# Fitting a nanobody to the loops and strands of a PilZ domain

How does a binder hold a surface that is greasy in some spots and polar right beside them? The site considered here, on a PilZ domain-containing protein, mixes aromatic and aliphatic side chains with asparagines, serines and charges, spread over strands and loops. A nanobody has to cover the nonpolar parts without stranding polar groups that would otherwise bond to water.

All structures and binding effects here are computed, not measured, and they may be mistaken.

The target sequence: MTERRKLERIDVDEVAYMFGDGASSRCRVLNMSEHGAAIELPSKRFVNSTFKLMLEKDRTVYSCRLIWSNDNRIGVSFE

The starting nanobody: QVQLVESGGGLVQPGGSLRLSCAASGSSSNFNFRGWYRQAPGKQRELVAHILSDGYTGYADSVKGRFTISRDNAKNTVYLQMNSLKPEDTAVYYCNESDNVPDPDYGYYGSEDDSWGQGTQVTVSS

Predicted structure:
């Protein structure tokens, strides 16, 4: 099932951590909605198609599926 | 620099099957996305199926359940098994390799900066 992103995203600037296999990577959430987020990585790199994302501010954890990538930015949907 | 060569196209009757192959040469050890696009006359090129570097696969709704994408890493080759073919599947099929995964908000048309094969014709007609 392929879904388009919501038309309204809330711009944020939040530190988060990507994890799912025993290691974590710091990243920055650029915008988000209840259905997904745009994330900026410190550098261009491989990203698994599924992973967990934890927001630093409140420790909320999202289960993410990779939707798109462009250089060091990725878009995800929340499962 | 990656070169992609498609094969396996042809003429087939409705309900038939074809298997497309896309061999890559010139070593692209860091690809994130390999896919098959198709373009029918007068239409925009559309993504049909894709496979990510971690093995995740995706399909257009119009082919889900009928087409299967797979790869053989030892041969650096990606396959598209097409079953239960319909006249609306008639198109030139292009294989594609990209460092990026296309953004669905801008559609699945591919980028000129990606690596593309020259295309293989698939015709489904009685």
């Amino acid at each position: 099932m392929t879904e388009r992103r919501k038309l309204e995203r809330i711009d944020v600037d939040e530190v988060a951590y990507m994890f799912g296999d025993g290691a974590s990577s710091r990243c920055r959430v650029l915008n988000m909605s209840e259905h997904g987020a745009a994330i900026e990585l410190p550098s261009k790199r491989f990203v698994n198609s599924t992973f967990k994302l934890m927001l630093e501010k409140d420790r909320t954890v999202y289960s993410c599926r990779l939707i798109w990538s462009n250089d060091n930015r990725i878009g995800v949907s929340f499962e | 620099q990656v070169q992609l060569v498609e094969s396996g196209g042809g003429l087939v009757q409705p309900g038939g099957s074809l298997r497309l192959s896309c061999a890559a040469s010139g070593s692209s050890s860091n690809f994130n996305f390999r896919g098959w696009y198709r373009q029918a006359p007068g239409k925009q090129r559309e993504l049909v199926a894709h496979i990510l570097s971690d093995g995740y696969t995706g399909y257009a709704d119009s082919v889900k359940g009928r087409f299967t994408i797979s790869r053989d890493n030892a041969k650096n080759t990606v396959y598209l098994q097409m079953n239960s073919l319909k006249p609306e599947d008639t198109a030139v099929y292009y294989c594609n390799e990209s460092d990026n995964v296309p953004d669905p908000d801008y559609g699945y048309y591919g980028s000129e900066d990606d690596s593309w094969g020259q295309g293989t014709q698939v015709t489904v007609s009685s």

Residues are numbered sequentially along each chain, not by an antibody scheme. Each step makes one substitution in the template, the best design so far, and is compared with it.

## CDR3, CDR1 and the target's Phe46 loop

What does Y106E do in the nanobody's CDR3? The starting design cannot be placed reliably on the target, so Tyr106 has no known partners. Predicted binding is stronger, and this variant becomes the template. Glu106 makes no lasting contact with the target, so the contacts do not explain the gain.

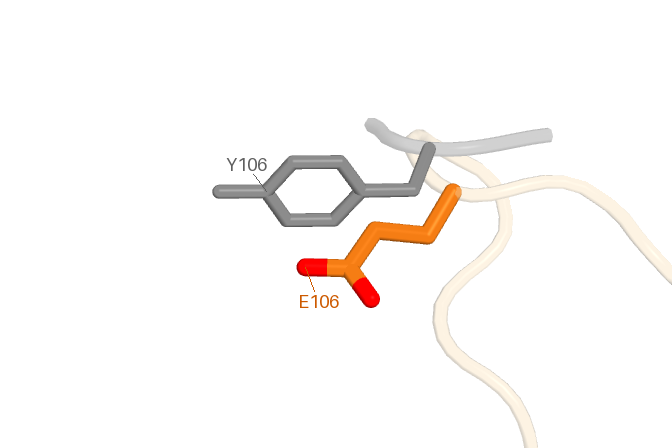
The Y106E substitution, with the old side chain in gray and the new one in orange; target residues, blue in these close-ups, are too distant to appear here. Each close-up shows one of several predicted models, with close polar atoms joined by dashes; the discussion ignores those that don't recur across predictions.

How does N32Q fare in CDR1, where Asn32 only grazes the target's Arg45, Phe46, Val47 and Ser69? The calculation favors it, and it joins the template. Gln32 rests against Phe46 and hydrogen bonds to the Val47 backbone, probably because its extra methylene brings the amide within reach. The binder's Asp99 also meets Phe46, while its Ser53 slips off that ring and its Asn100 loses a hydrogen bond to the target's Asn70.

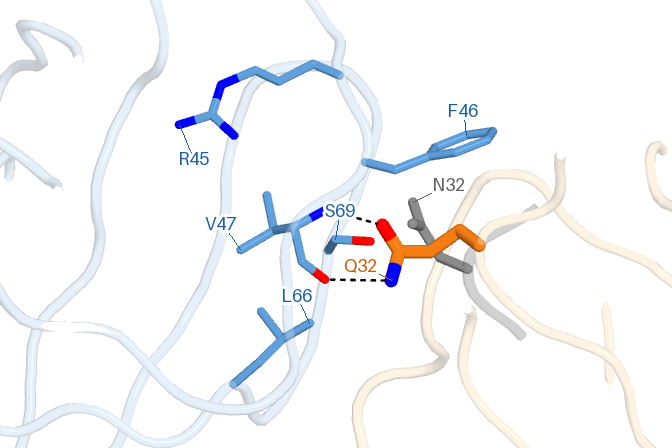
N32Q beside the target's Arg45, Phe46, Val47, Leu66 and Ser69.

Does the same lengthening help in D105E, given that Asp105 in CDR3 forms a salt bridge with the target's Arg4? Predicted binding is essentially unchanged, so the template keeps Asp105. Glu105 gives up the bridge and lies against the target's Met1. Meanwhile the target's Lys44 trades a hydrogen bond from the binder's Asn100 for a salt bridge with Asp99. These exchanges may roughly cancel.

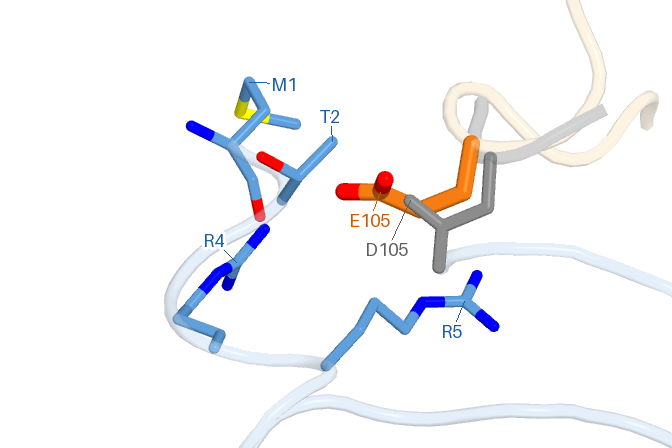
D105E with the target's Met1, Thr2, Arg4 and Arg5.

What about Q32L, which puts a hydrocarbon where the binder's Gln32 touches the target's Phe46 and bonds to the Val47 backbone? Predicted binding is much weaker. Leu32 still meets the ring but cannot make the hydrogen bond. The binder's Asp54 also leaves the target's Asn48, and its Asp99 leaves Phe46. Nonpolar contact alone seems insufficient here, with the amide probably helping to hold the loops in register.

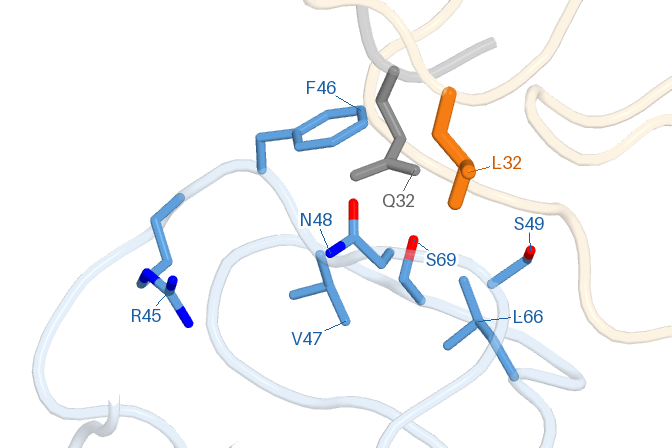
Q32L with the target's Arg45 to Ser49, Leu66 and Ser69.

## CDR3 along the target's Trp68 strand

Is there room for V101L? Val101 in CDR3 sits against the target's Trp68, and its backbone hydrogen bonds to both the backbone and side chain of Ser69. The calculation strongly disfavors the substitution. Leu101 keeps those bonds and even reaches the target's Leu66 and Ile67. Nearby, the binder's Asp99 leaves Phe46 for a salt bridge with Lys44, and Asn100 switches its hydrogen bond from Lys44 to the target's Asn70. Valine's compact, beta-branched shape may suit this strand-like pairing better than a longer side chain does.

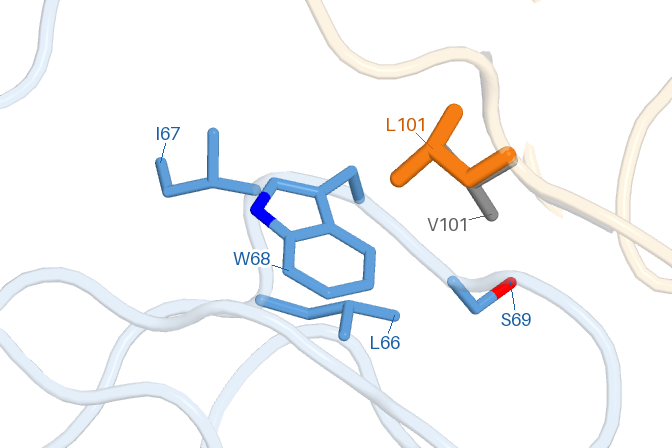
V101L against the target's Leu66, Ile67, Trp68 and Ser69.

Can the neighboring position shrink, as in N100S? The binder's Asn100 lies against the target's Ser69 and Asn70 and hydrogen bonds to Lys44 and the Asp71 backbone. With serine, predicted binding is weaker. Ser100 only brushes Ser69, Asn70 and Asp71, and both hydrogen bonds are gone. The binder gains an Asp99 salt bridge to Lys44 and a Val101 contact with Ser69, but these apparently cannot replace an amide that spans the gap.

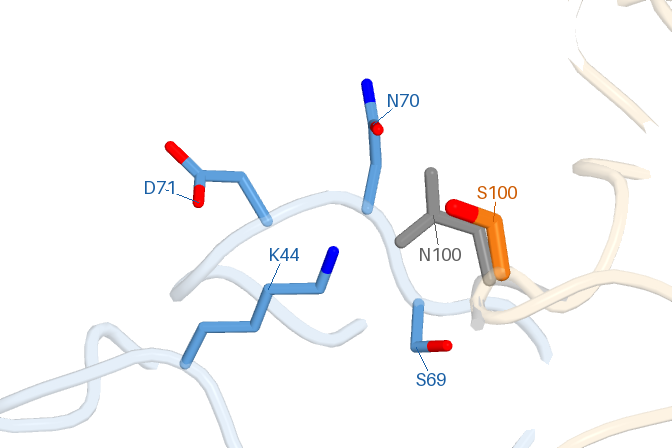
N100S with the target's Lys44, Ser69, Asn70 and Asp71.

## Around the target's Phe46 and Ser49

What happens with F31V in CDR1, where Phe31 makes only glancing contact with the target's Phe46? The calculation disfavors it. Val31 has no persistent target contact, and the binder's Asp99 comes off Phe46, although Asn100 gains a bond to the target's Asn70 and Val101 meets Ser69. Phe31 may matter more for shaping its own loop than for touching the target.

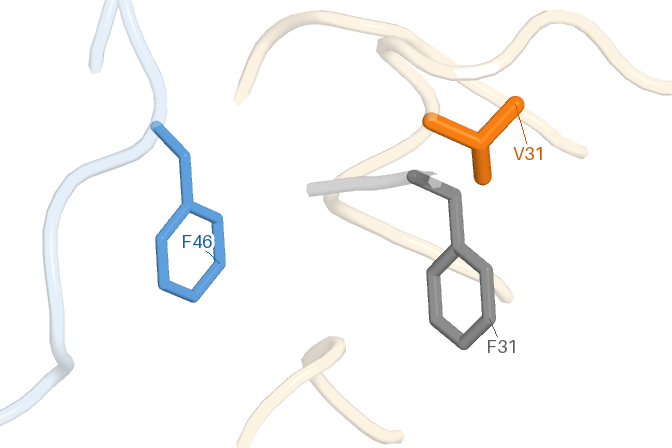
F31V near the target's Phe46.

Would a polar side chain suit CDR2, with L52Q replacing a leucine that just skims the target's Ser49? Predicted binding comes out weaker. Gln52 skims Ser49 and Leu66 without forming a hydrogen bond. The binder's Ser53 gains contact with the target's Phe46, but Asp54 loses Asn48 and Asp99 loses Phe46. The leucine may help position its neighbors, while the new amide finds no partner.

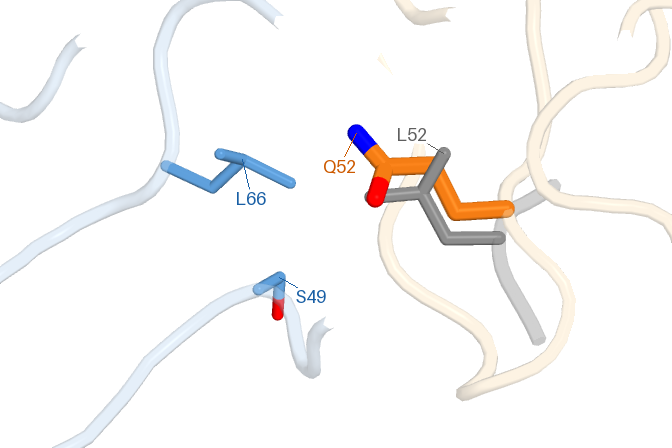
L52Q with the target's Ser49 and Leu66.

Could Q32F pair one aromatic ring with another, in place of the binder's Gln32 contact with the target's Phe46 and its bond to the Val47 backbone? Predicted binding is far weaker. The variant has no dependable pose, so no new contacts can be described. Like leucine, phenylalanine lacks the hydrogen-bonding amide, and its bulk may add to the trouble.

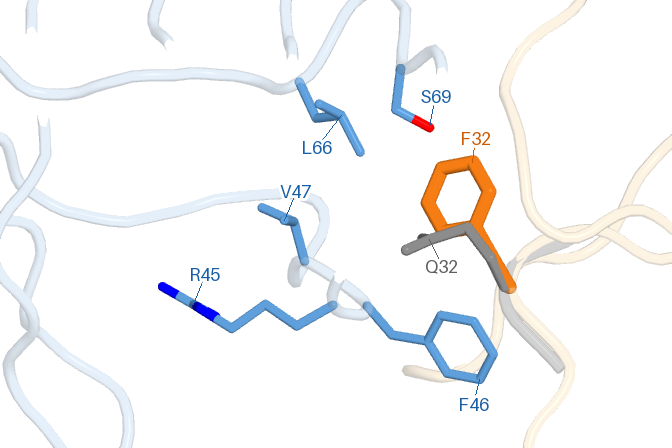
Q32F overlaid on the template's pose, with the target's Arg45, Phe46, Val47, Leu66 and Ser69.

How does D99M turn out, when Asp99 in CDR3 lies against the target's Lys44 and Phe46? It is heavily disfavored by the calculation. Met99 retains Phe46 but loses Lys44, and the binder's Asp54 parts from the target's Asn48. A negative charge next to the lysine is probably useful even without a steady salt bridge, and methionine offers none.

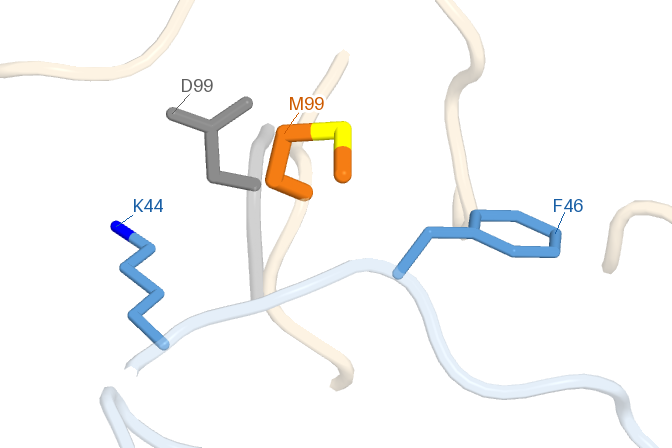
D99M with the target's Lys44 and Phe46.

## The Trp68 strand and the loop through Asn48

Does a flexible, unbranched side chain fit in V101M, where the binder's Val101 touches the target's Trp68 and bonds through its backbone to Ser69? Predicted binding is again much weaker. Like leucine, Met101 keeps these contacts and adds the target's Leu66 and Ile67, while Lys44 swaps the binder's Asn100 for Asp99. Both longer side chains touch more and fare worse, which suggests that shape matters more here than contact area.

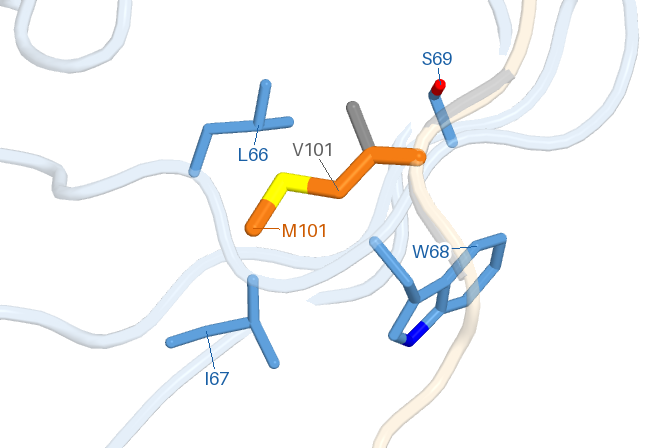
V101M against the target's Leu66, Ile67, Trp68 and Ser69.

What comes of S53R in CDR2, where Ser53 lightly touches the target's Phe46 and Val47? Predicted binding is stronger, and Arg53 is carried into the template. It lies along Phe46, Val47 and Asn48 and hydrogen bonds to Asn48. Arginine plausibly suits this mixed loop because its long stem covers nonpolar surface while its tip donates hydrogen bonds. The binder's Tyr56 also gains contact with the target's Arg65, and an Asp99 salt bridge replaces the Asn100 bond to Lys44.

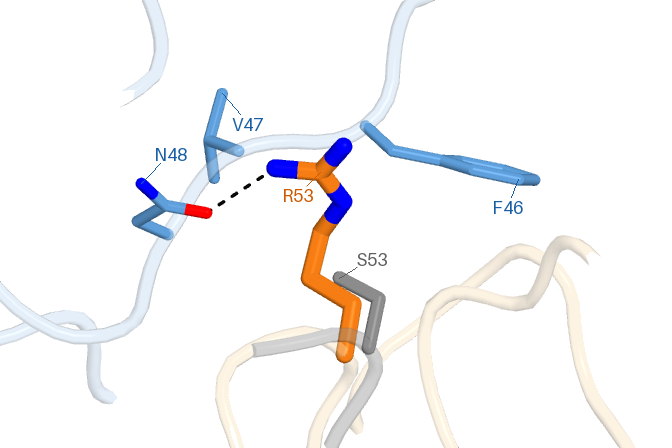
S53R with the target's Phe46, Val47 and Asn48.

Would the larger ring of F31W change the binder's faint Phe31 contact with the target's Phe46? The calculation prefers the template. Trp31 finds no stable target contact. The binder's Asn30 leaves Phe46, and Arg53 loses both Val47 and its bond to Asn48, though Asn100 regains Lys44. Since smaller and larger residues both fall short, phenylalanine may be the size that supports this loop.

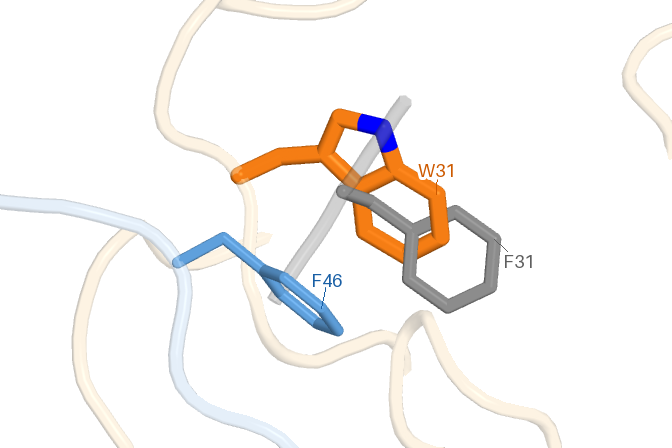
F31W near the target's Phe46.

Does D103M suit the CDR3 position where Asp103 rests on the target's Trp68? Predicted binding is considerably weaker. Met103 still touches Trp68, but over in CDR2, Arg53 loses its hold on the target's Val47 and Asn48. The local contact does not explain the penalty, and the aspartate may instead help set the loop's shape or the binder's orientation.

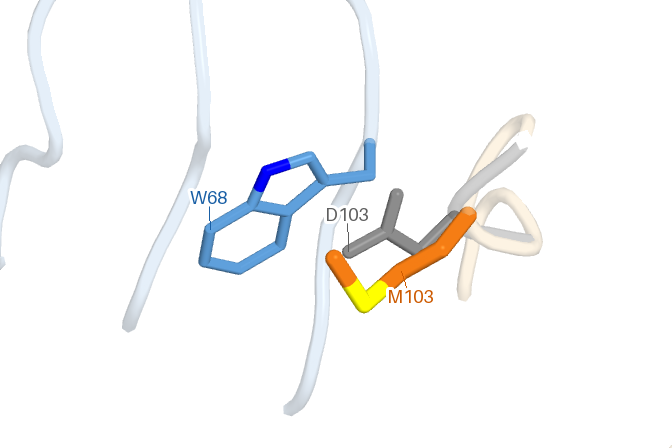
D103M beside the target's Trp68.

With Arg53 present, what does the reversal Q32N do to the binder's grip on the target's Phe46 and Val47 backbone? The shorter amide is disfavored by the calculation. Asn32 touches Phe46 but makes no bond to Val47, and Arg53 lets go of Val47 and Asn48. The binder's Asn100 and Val101 gain contacts with the target's Asn70 and Ser69, respectively, without making up the difference. Position 32 appears to need both an amide and glutamine's reach.

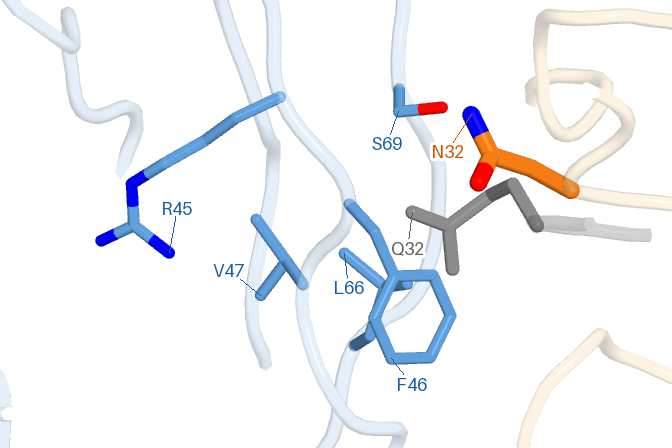
Q32N with the target's Arg45, Phe46, Val47, Leu66 and Ser69.

Can D103T put a small, neutral, polar residue where the binder's Asp103 meets the target's Trp68? Predicted binding is far weaker. No reliable pose emerges, leaving no contacts to interpret. Methionine and threonine both remove the carboxylate, so its charge or hydrogen bonding may be what matters.

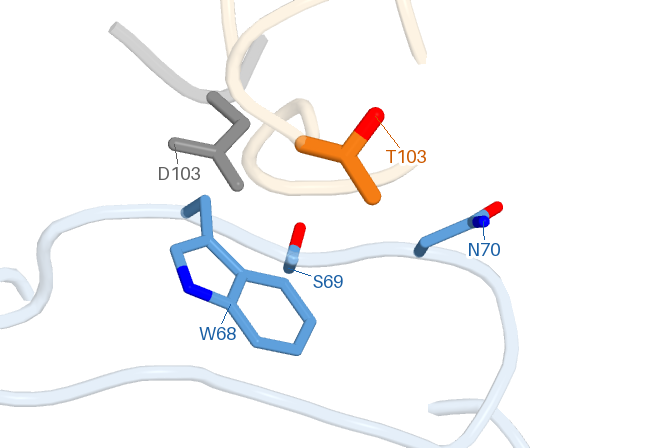
D103T overlaid on the template's pose, with the target's Trp68, Ser69 and Asn70.

## What this target wants

The best design carries Y106E, N32Q and S53R. Its predicted binding is much stronger than that of the starting nanobody, and its modelled interface is moderately confident.

Its sequence: QVQLVESGGGLVQPGGSLRLSCAASGSSSNFQFRGWYRQAPGKQRELVAHILRDGYTGYADSVKGRFTISRDNAKNTVYLQMNSLKPEDTAVYYCNESDNVPDPDEGYYGSEDDSWGQGTQVTVSS

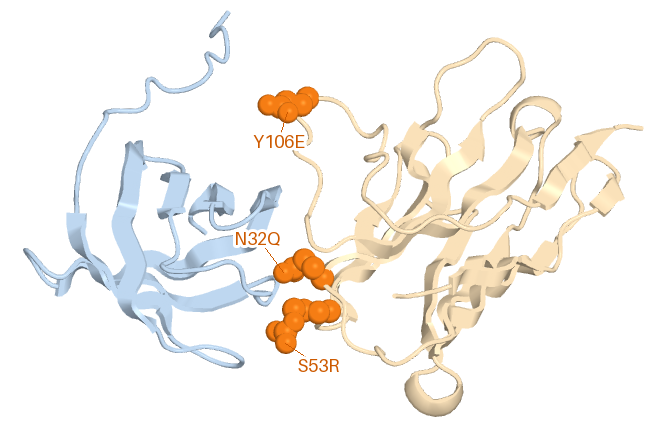
The final complex, with the target in pale blue, the binder in pale orange and the side chains that differ from the start as orange spheres.

Along the target's loop from Phe46 to Ser49, the predictions favor side chains that combine reach with a polar tip. The binder's Gln32 and Arg53 both touch Phe46 while hydrogen bonding to the Val47 backbone and Asn48, respectively. Its Asn30, Asp54 and Tyr56 extend the patch, with Asp54 bonding to the target's Ser49 and Tyr56 reaching Arg65.

In CDR3, they favor an acid at 99 beside the target's Lys44, an amide at 100 for the Asp71 backbone, and a compact valine at 101 whose backbone pairs with Ser69. The binder's Asp103 rests on Trp68, and its Pro104 on Ile67. Phe31, Leu52 and Glu106 are preferred to the alternatives tried, despite little or no direct contact.

The calculation argues against shortening the amide at binder position 32, shrinking position 100, lengthening position 101 or neutralizing positions 99 and 103. Although the target's Phe46 and Trp68 invite greasy partners, every swap of a polar residue for a hydrophobic one beside them gives much weaker predicted binding.